# Substitutions in a minibinder against a PIN domain-containing protein

Target, a PIN domain-containing protein: MTNPAGEKPTLYIETTIPSYLAARPSRDLVIAGNQQITHEWWNEERERFQIYISQAVLLEAEAGDTKASLLRTNYLKDMQILPVTGEIETIAKEYISVLGIPDKSALDAVHLAYAVIYKLDYLLTWNCKHLAHGEIRKKLKKYNFSLGLETPEIVTPNELMRRD

Starting binder, 86 residues: MSPLEILRELEEKLRQESDDDGGNPSSAYYSVYDDLSDEFSGAFLIFFIISMVSSISRALSISEAKKEVEAALQYLIDLVETSEEQ

The site spans target helices bearing Gln55 to Glu62, Glu89 to Ile96, and Ala106 to Val110, along with loop residues such as Val84, Asp103 and Lys104. The binder meets it with helices 2 and 3. All structures are modelled, and every gain or loss is a computed estimate rather than a measurement.

Each trial modifies the best design so far, called the template. Substituted residues belong to the binder, and the residues they contact belong to the target.

## The start of helix 2 and the face of helix 3

Trial 1 combines Asn24Thr, Ser26Gly and Phe47Ser. Asn24 grazes Glu62, Ser26 rests on Leu59 and hydrogen-bonds to Glu62, and Phe47 brushes Glu89 and Lys93. In our computational screen, the set is predicted to strengthen binding, and it becomes the template. Thr24 still only grazes Glu62, Gly26 bonds to that residue through its backbone, and Ser47 hydrogen-bonds to Glu89 and Lys93. A hydroxyl plausibly suits this charged pair better than a phenyl ring, although no substitution is isolated.

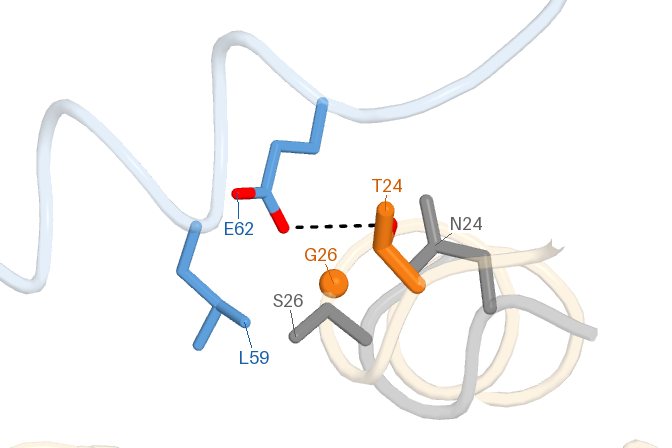
Ser26Gly and Asn24Thr near target Leu59 and Glu62, with old side chains gray, new ones orange and target residues blue. Here and below, any dashes link polar atoms that lie close in one sampled model; a bond that most other predictions lack is treated as absent in the text.

Trial 2 makes Pro25Ala, Tyr29Pro, Leu45Ala and Ile46Val. Pro25 skims Leu59 and Glu62, Tyr29 lies against Leu59, and Leu45 against Ala106. Ile46 nestles among Glu89, Ala92, Lys93, Ile96, Ala106 and Val110. The verdict is a predicted loss. Ala25 and Pro29 make no lasting contact, Ala45 only brushes Asp103 and Ala106, and Val46 no longer reaches Ala106. The smaller side chains probably bury less surface, and proline may distort helix 2.

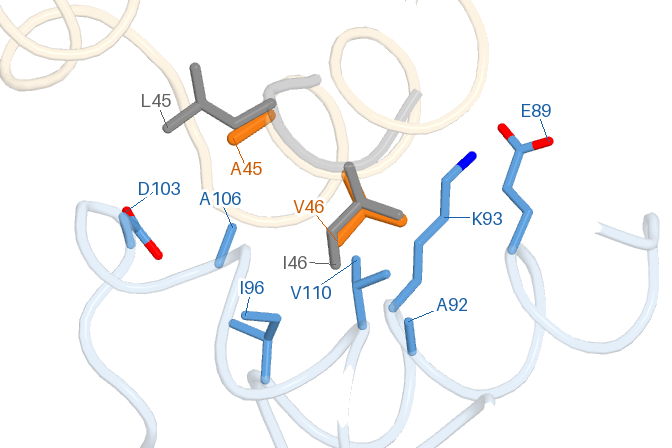
Ile46Val and Leu45Ala with target Glu89, Ala92, Lys93, Ile96, Asp103, Ala106 and Val110.

Trial 3 introduces Gly26Met, Ser41His and Ser57Leu. The Gly26 backbone bonds to Glu62, while Ser41 lies at the fringe of Asp103 and Ser57 at that of Gln55. The variant is predicted to fall far below the template, with no reliable bound arrangement. Every replacement adds bulk, so crowding is possible, particularly where glycine allows a close backbone approach.

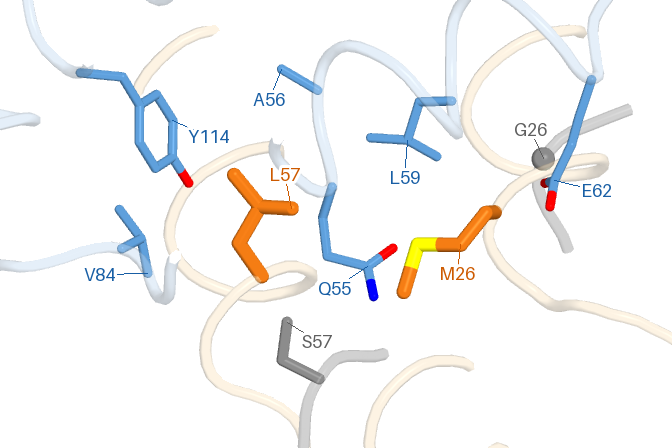
Gly26Met and Ser57Leu with target Gln55, Leu59, Glu62 and Val84.

## The flanks of the loop between helices 2 and 3

Trial 4 joins Tyr29Val, Tyr33Asp and Ile46Tyr. Tyr29 covers Leu59, Tyr33 lightly touches Lys104, Ala106 and Leu107, and Ile46 fills the pocket around Ala92 and Ile96. In the screen, the set is predicted to weaken binding greatly, and the complex cannot be modelled with confidence. Tyr46 may be too large for the pocket, and removing the helix 2 rings could compound the problem.

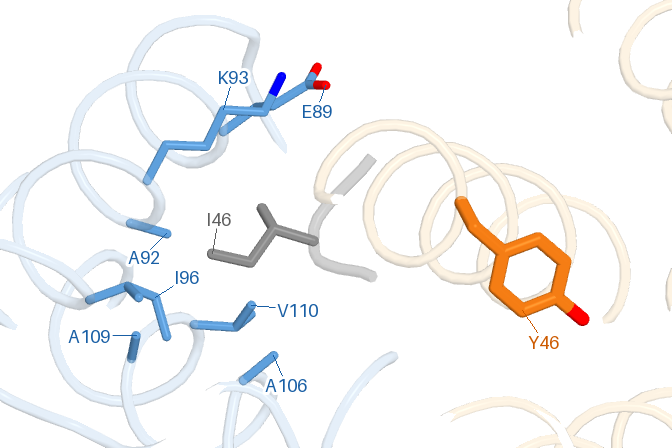
Ile46Tyr laid onto the template's pose, with target Glu89, Ala92, Lys93, Ile96, Ala106 and Val110.

Trial 5 pairs Ala43Met with Ser57Ala. Ala43 sits against Lys93, and Ser57 grazes Gln55. The computed verdict is a large loss, again without a dependable placement of the binder. Methionine may not fit where a methyl group already meets Lys93, but the pair is not separated.

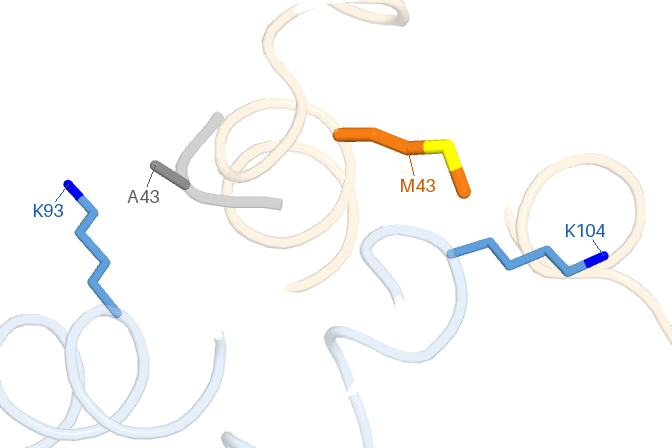
Ala43Met laid onto the template's pose, with target Lys93 and Lys104.

Trial 6 tests Phe40Met, Ser41Thr and Gly42Gln. The loop residues Phe40 and Ser41 brush Asp103, to which Gly42 hydrogen-bonds through its backbone. Against the template, the variant is expected to perform far worse, and its position on the target is uncertain. A long side chain at 42, or a reshaped loop, might disturb the approach to Asp103.

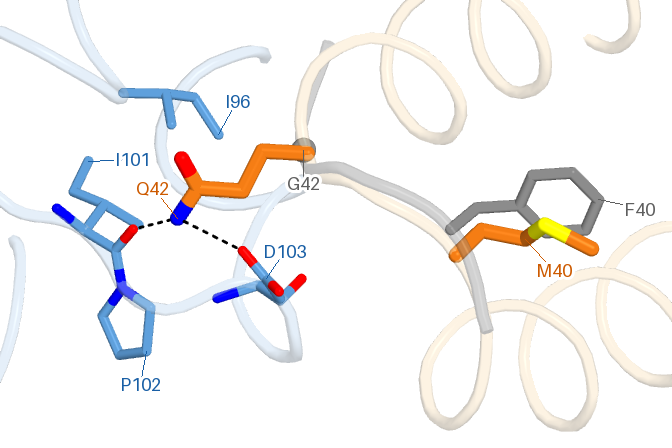
Gly42Gln and Phe40Met with target Ile96, Ile101, Pro102 and Asp103.

## The two ends of helix 3

Trial 7 makes Ile56Leu alone, at a position that presses on Gln55 and Leu59. Our screen predicts stronger binding, and Leu56 enters the template. Leucine touches both residues more lightly, while binder Met52 gains packing against Leu59. The direct contacts do not explain the gain, which may reflect leucine's greater helix preference or a better seating of Met52.

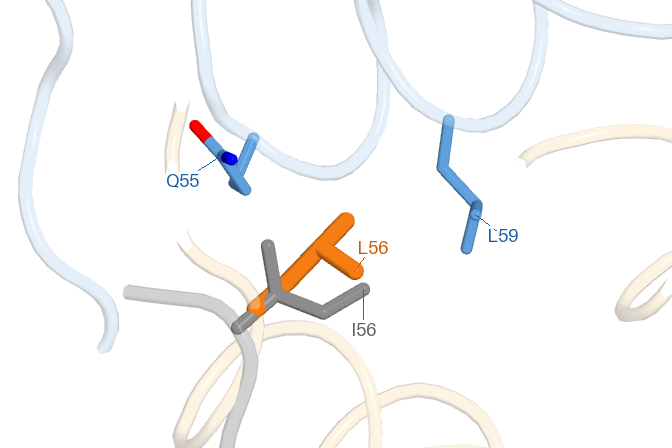
Ile56Leu with target Gln55 and Leu59.

Trial 8 makes Ile46Phe alone. Isoleucine here is enclosed by Ala92, Ile96, Ala106, Val110, Glu89 and Lys93. The verdict is a large predicted loss, with no trustworthy model of the complex. Phenylalanine is also hydrophobic, so size and shape are the likely causes. The result agrees with the tyrosine variant of trial 4 and suggests that the pocket cannot accommodate an aromatic ring.

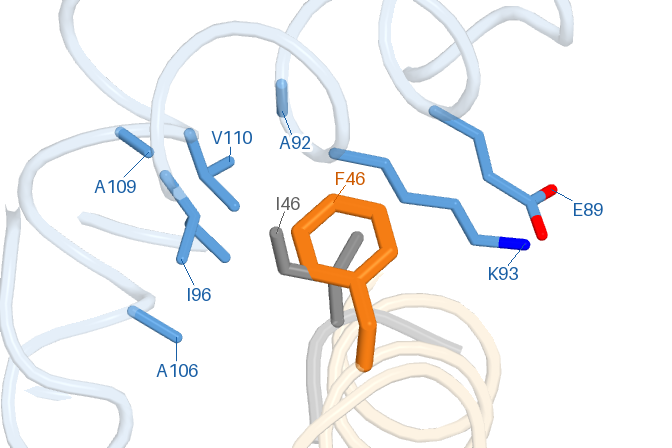
Ile46Phe with target Glu89, Ala92, Lys93, Ile96, Ala106 and Val110.

## The surfaces around Glu62, Leu59 and Val84

Trial 9 makes Ser27Val, replacing a helix 2 residue that skims Gly64. The variant is predicted to underperform the template. Val27 merely grazes Glu62. Binder Gly26 regains its backbone bond to Glu62, absent from the current template's model, but Thr24 loses its bond to the Glu62 backbone and its packing on Thr66, and Met52 leaves Leu59. A branched, nonpolar side chain probably fits this polar edge poorly.

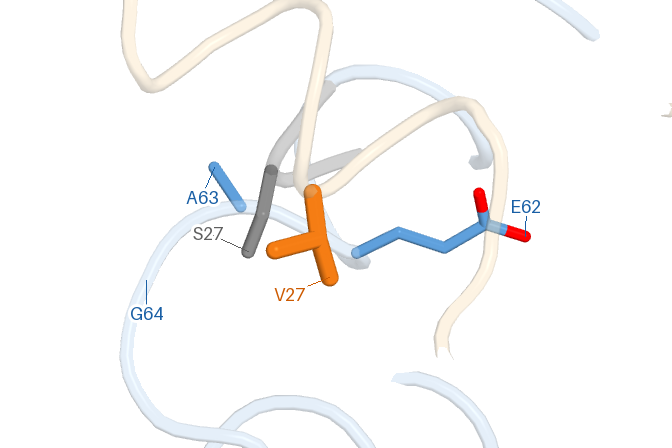
Ser27Val with target Glu62, Ala63 and Gly64.

Trial 10 combines Ser54Glu and Ser57Ala, which start in marginal contact with Val84 and Gln55, respectively. In the screen, the pair is predicted to weaken binding. Glu54 lies against Val84, and Ala57 stays peripheral. Binder Tyr33 gains contact with Leu107 and Gly26 bonds to Glu62, but Thr24 and Met52 lose the same contacts as in trial 9. Placing a charge against a hydrophobic side chain may cost more than the added packing returns.

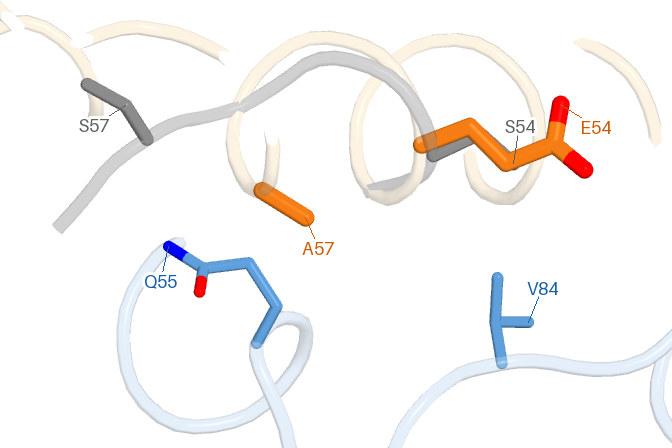
Ser54Glu and Ser57Ala with target Gln55 and Val84.

Trial 11 pairs Ser18Ile with Met52Leu. Ser18, in helix 1, has no stable target contact, whereas Met52 rests on Leu59. The verdict is a predicted gain, and both substitutions are carried forward. Ile18 remains away from the target, and Leu52 keeps the Leu59 contact. Binder Gly26 bonds to Glu62, while Thr24 loses Thr66 and Ile49 loses Val110. These shifts offer no clear explanation. Leucine may pack with less loss of flexibility than methionine, or Ile18 may act on the binder's own fold.

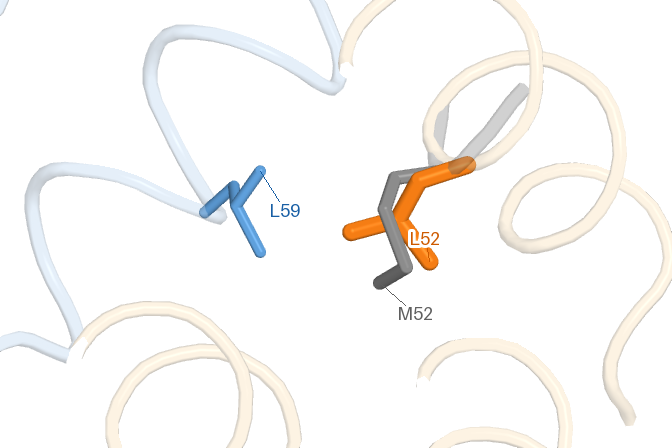
Met52Leu with target Leu59.

Trial 12 makes Tyr29Met, Ile50Glu, Val53Ile and Leu56Phe. Tyr29 covers Leu59, and Ile50 contacts Val84, Glu89 and Val110. Val53 meets Gln55, Ala56 and Val84, and Leu56 rests on Gln55. The set is predicted to stand far below the template. Glu50 loses both valines and puts a negative charge beside Glu89, while Met29 only brushes Leu59. Ile53 and Phe56 keep their predecessors' partners, and binder Tyr30 and Tyr33 pick up Leu59 and Leu107, respectively. Repulsion and lost hydrophobic packing at 50 are the likeliest causes, though neither is isolated.

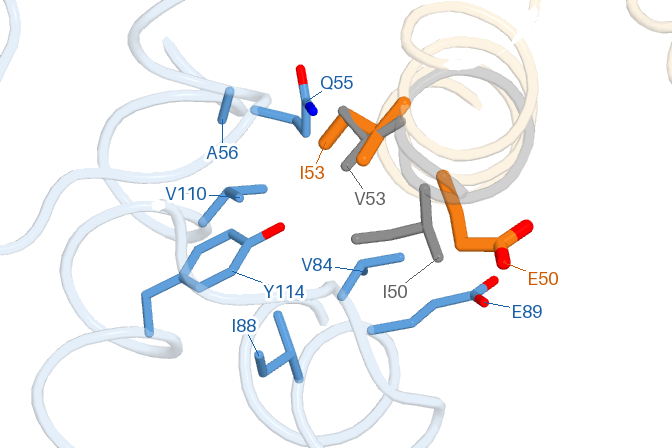
Val53Ile and Ile50Glu with target Gln55, Ala56, Val84, Glu89 and Val110.

## The Asp103–Lys104 loop and neighbouring contacts

Trial 13 combines Asp34Ser, Ser41Ala, Ile46Pro and Ser47Asp. Asp34 grazes Lys104, and Ser41 grazes Asp103. Ile46 contacts Ala92, Lys93, Ile96 and Ala106, and Ser47 hydrogen-bonds to Glu89 and Lys93. Our screen predicts much weaker binding and yields no well-defined complex. Proline probably disrupts helix 3 and underfills the pocket, and Asp47 could be repelled by Glu89.

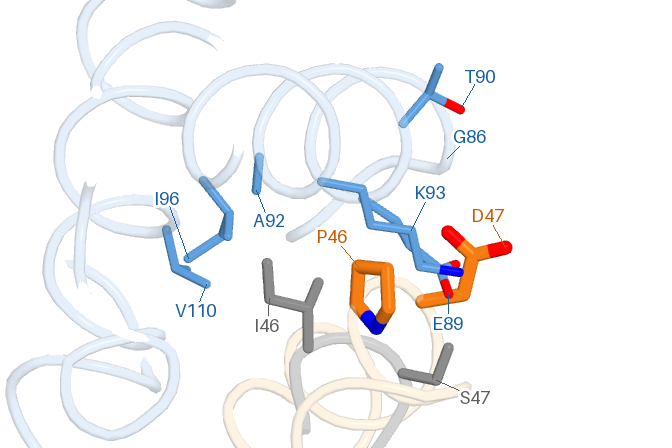
Ile46Pro and Ser47Asp laid onto the template's pose, with target Glu89, Ala92, Lys93 and Ile96.

Trial 14 introduces Ser27Asn, Gly42Thr, Val53Leu and Ser57Ala. Ser27 now skims Glu62, the Gly42 backbone bonds to Asp103, Val53 sits among Gln55, Ala56 and Val84, and Ser57 brushes Gln55. The verdict is a predicted gain, and the set joins the template.

Asn27 rests on Ala63 and hydrogen-bonds to the Gly64 backbone, which valine's side chain could not do. Thr42 bonds to Asp103 and adds packing on Ile96, perhaps because it is compact enough to fit where glutamine may not. Leu53 and Ala57 keep the same partners. Elsewhere in the binder, Pro25 gains Glu62, Tyr29 gains Leu107, and Tyr33 shifts its hydrogen bond from the backbone of Lys104 to that of Asp103. Ala43 and Ser47 lose their hold on Lys93.

The new contacts at 27 and 42 plausibly contribute, but the credit is shared. Ser57Ala appears in both gaining and losing sets, so its own effect is unresolved.

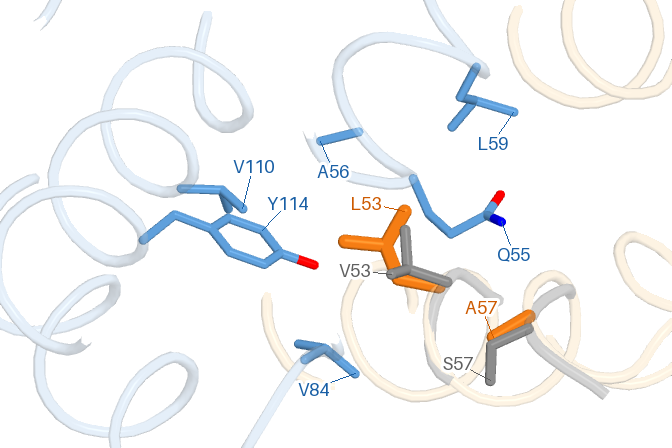
Val53Leu and Ser57Ala with target Gln55, Ala56, Leu59 and Val84.

Trial 15 makes Tyr33Met alone. The tyrosine lies against Lys104 and hydrogen-bonds to the Asp103 backbone. The variant is predicted to underperform the template, and Met33 forms no persistent contact. Methionine lacks both the flat ring and the hydroxyl, which probably hold this target loop together.

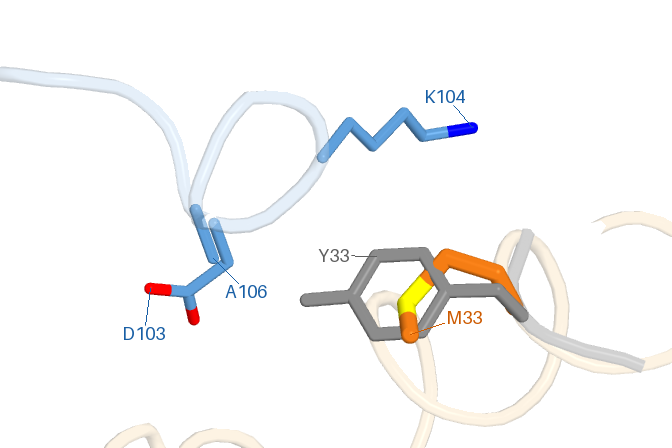
Tyr33Met with target Asp103, Lys104 and Ala106.

## The complete interface

The best design comes from trial 14 and retains the substitutions of trials 1, 7 and 11. It is predicted to bind far better than the starting design, and its interface is modelled with confidence.

Final binder: MSPLEILRELEEKLRQEIDDDGGTPGNAYYSVYDDLSDEFSTAFLISFIISLLSSLARALSISEAKKEVEAALQYLIDLVETSEEQ

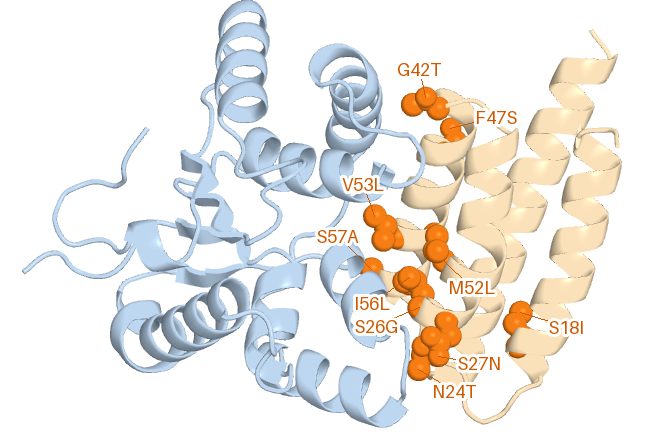
The final complex, with the target pale blue, the binder pale orange and side chains that differ from the start shown as orange spheres.

The predictions favor an aliphatic face on binder helix 3. Ile46 fits against target Glu89, Lys93 and Ile96, Ile49 meets Leu107, Ile50 and Leu53 cover Val84, and Leu52 covers Leu59. Leucine is preferred to isoleucine at 56. On helix 2, binder Tyr29 spans target Leu59 and Leu107, Tyr30 rests on Glu60 and Ala63, and Tyr33 holds the Asp103–Lys104 loop.

At the edges, the models favor small or polar residues able to hydrogen-bond. Binder Thr24, Gly26 and Asn27 engage target Glu62 to Gly64, Thr42 engages Asp103, and Ser47 engages Glu89. Binder Asp38 forms a salt bridge with target Lys104.

Single substitutions argue against phenylalanine at 46, valine at 27 and methionine at 33. With less certainty, the combined sets also disfavor proline at 29 or 46, long side chains at 26, 42 and 43, and acidic residues facing target Glu89 or Val84.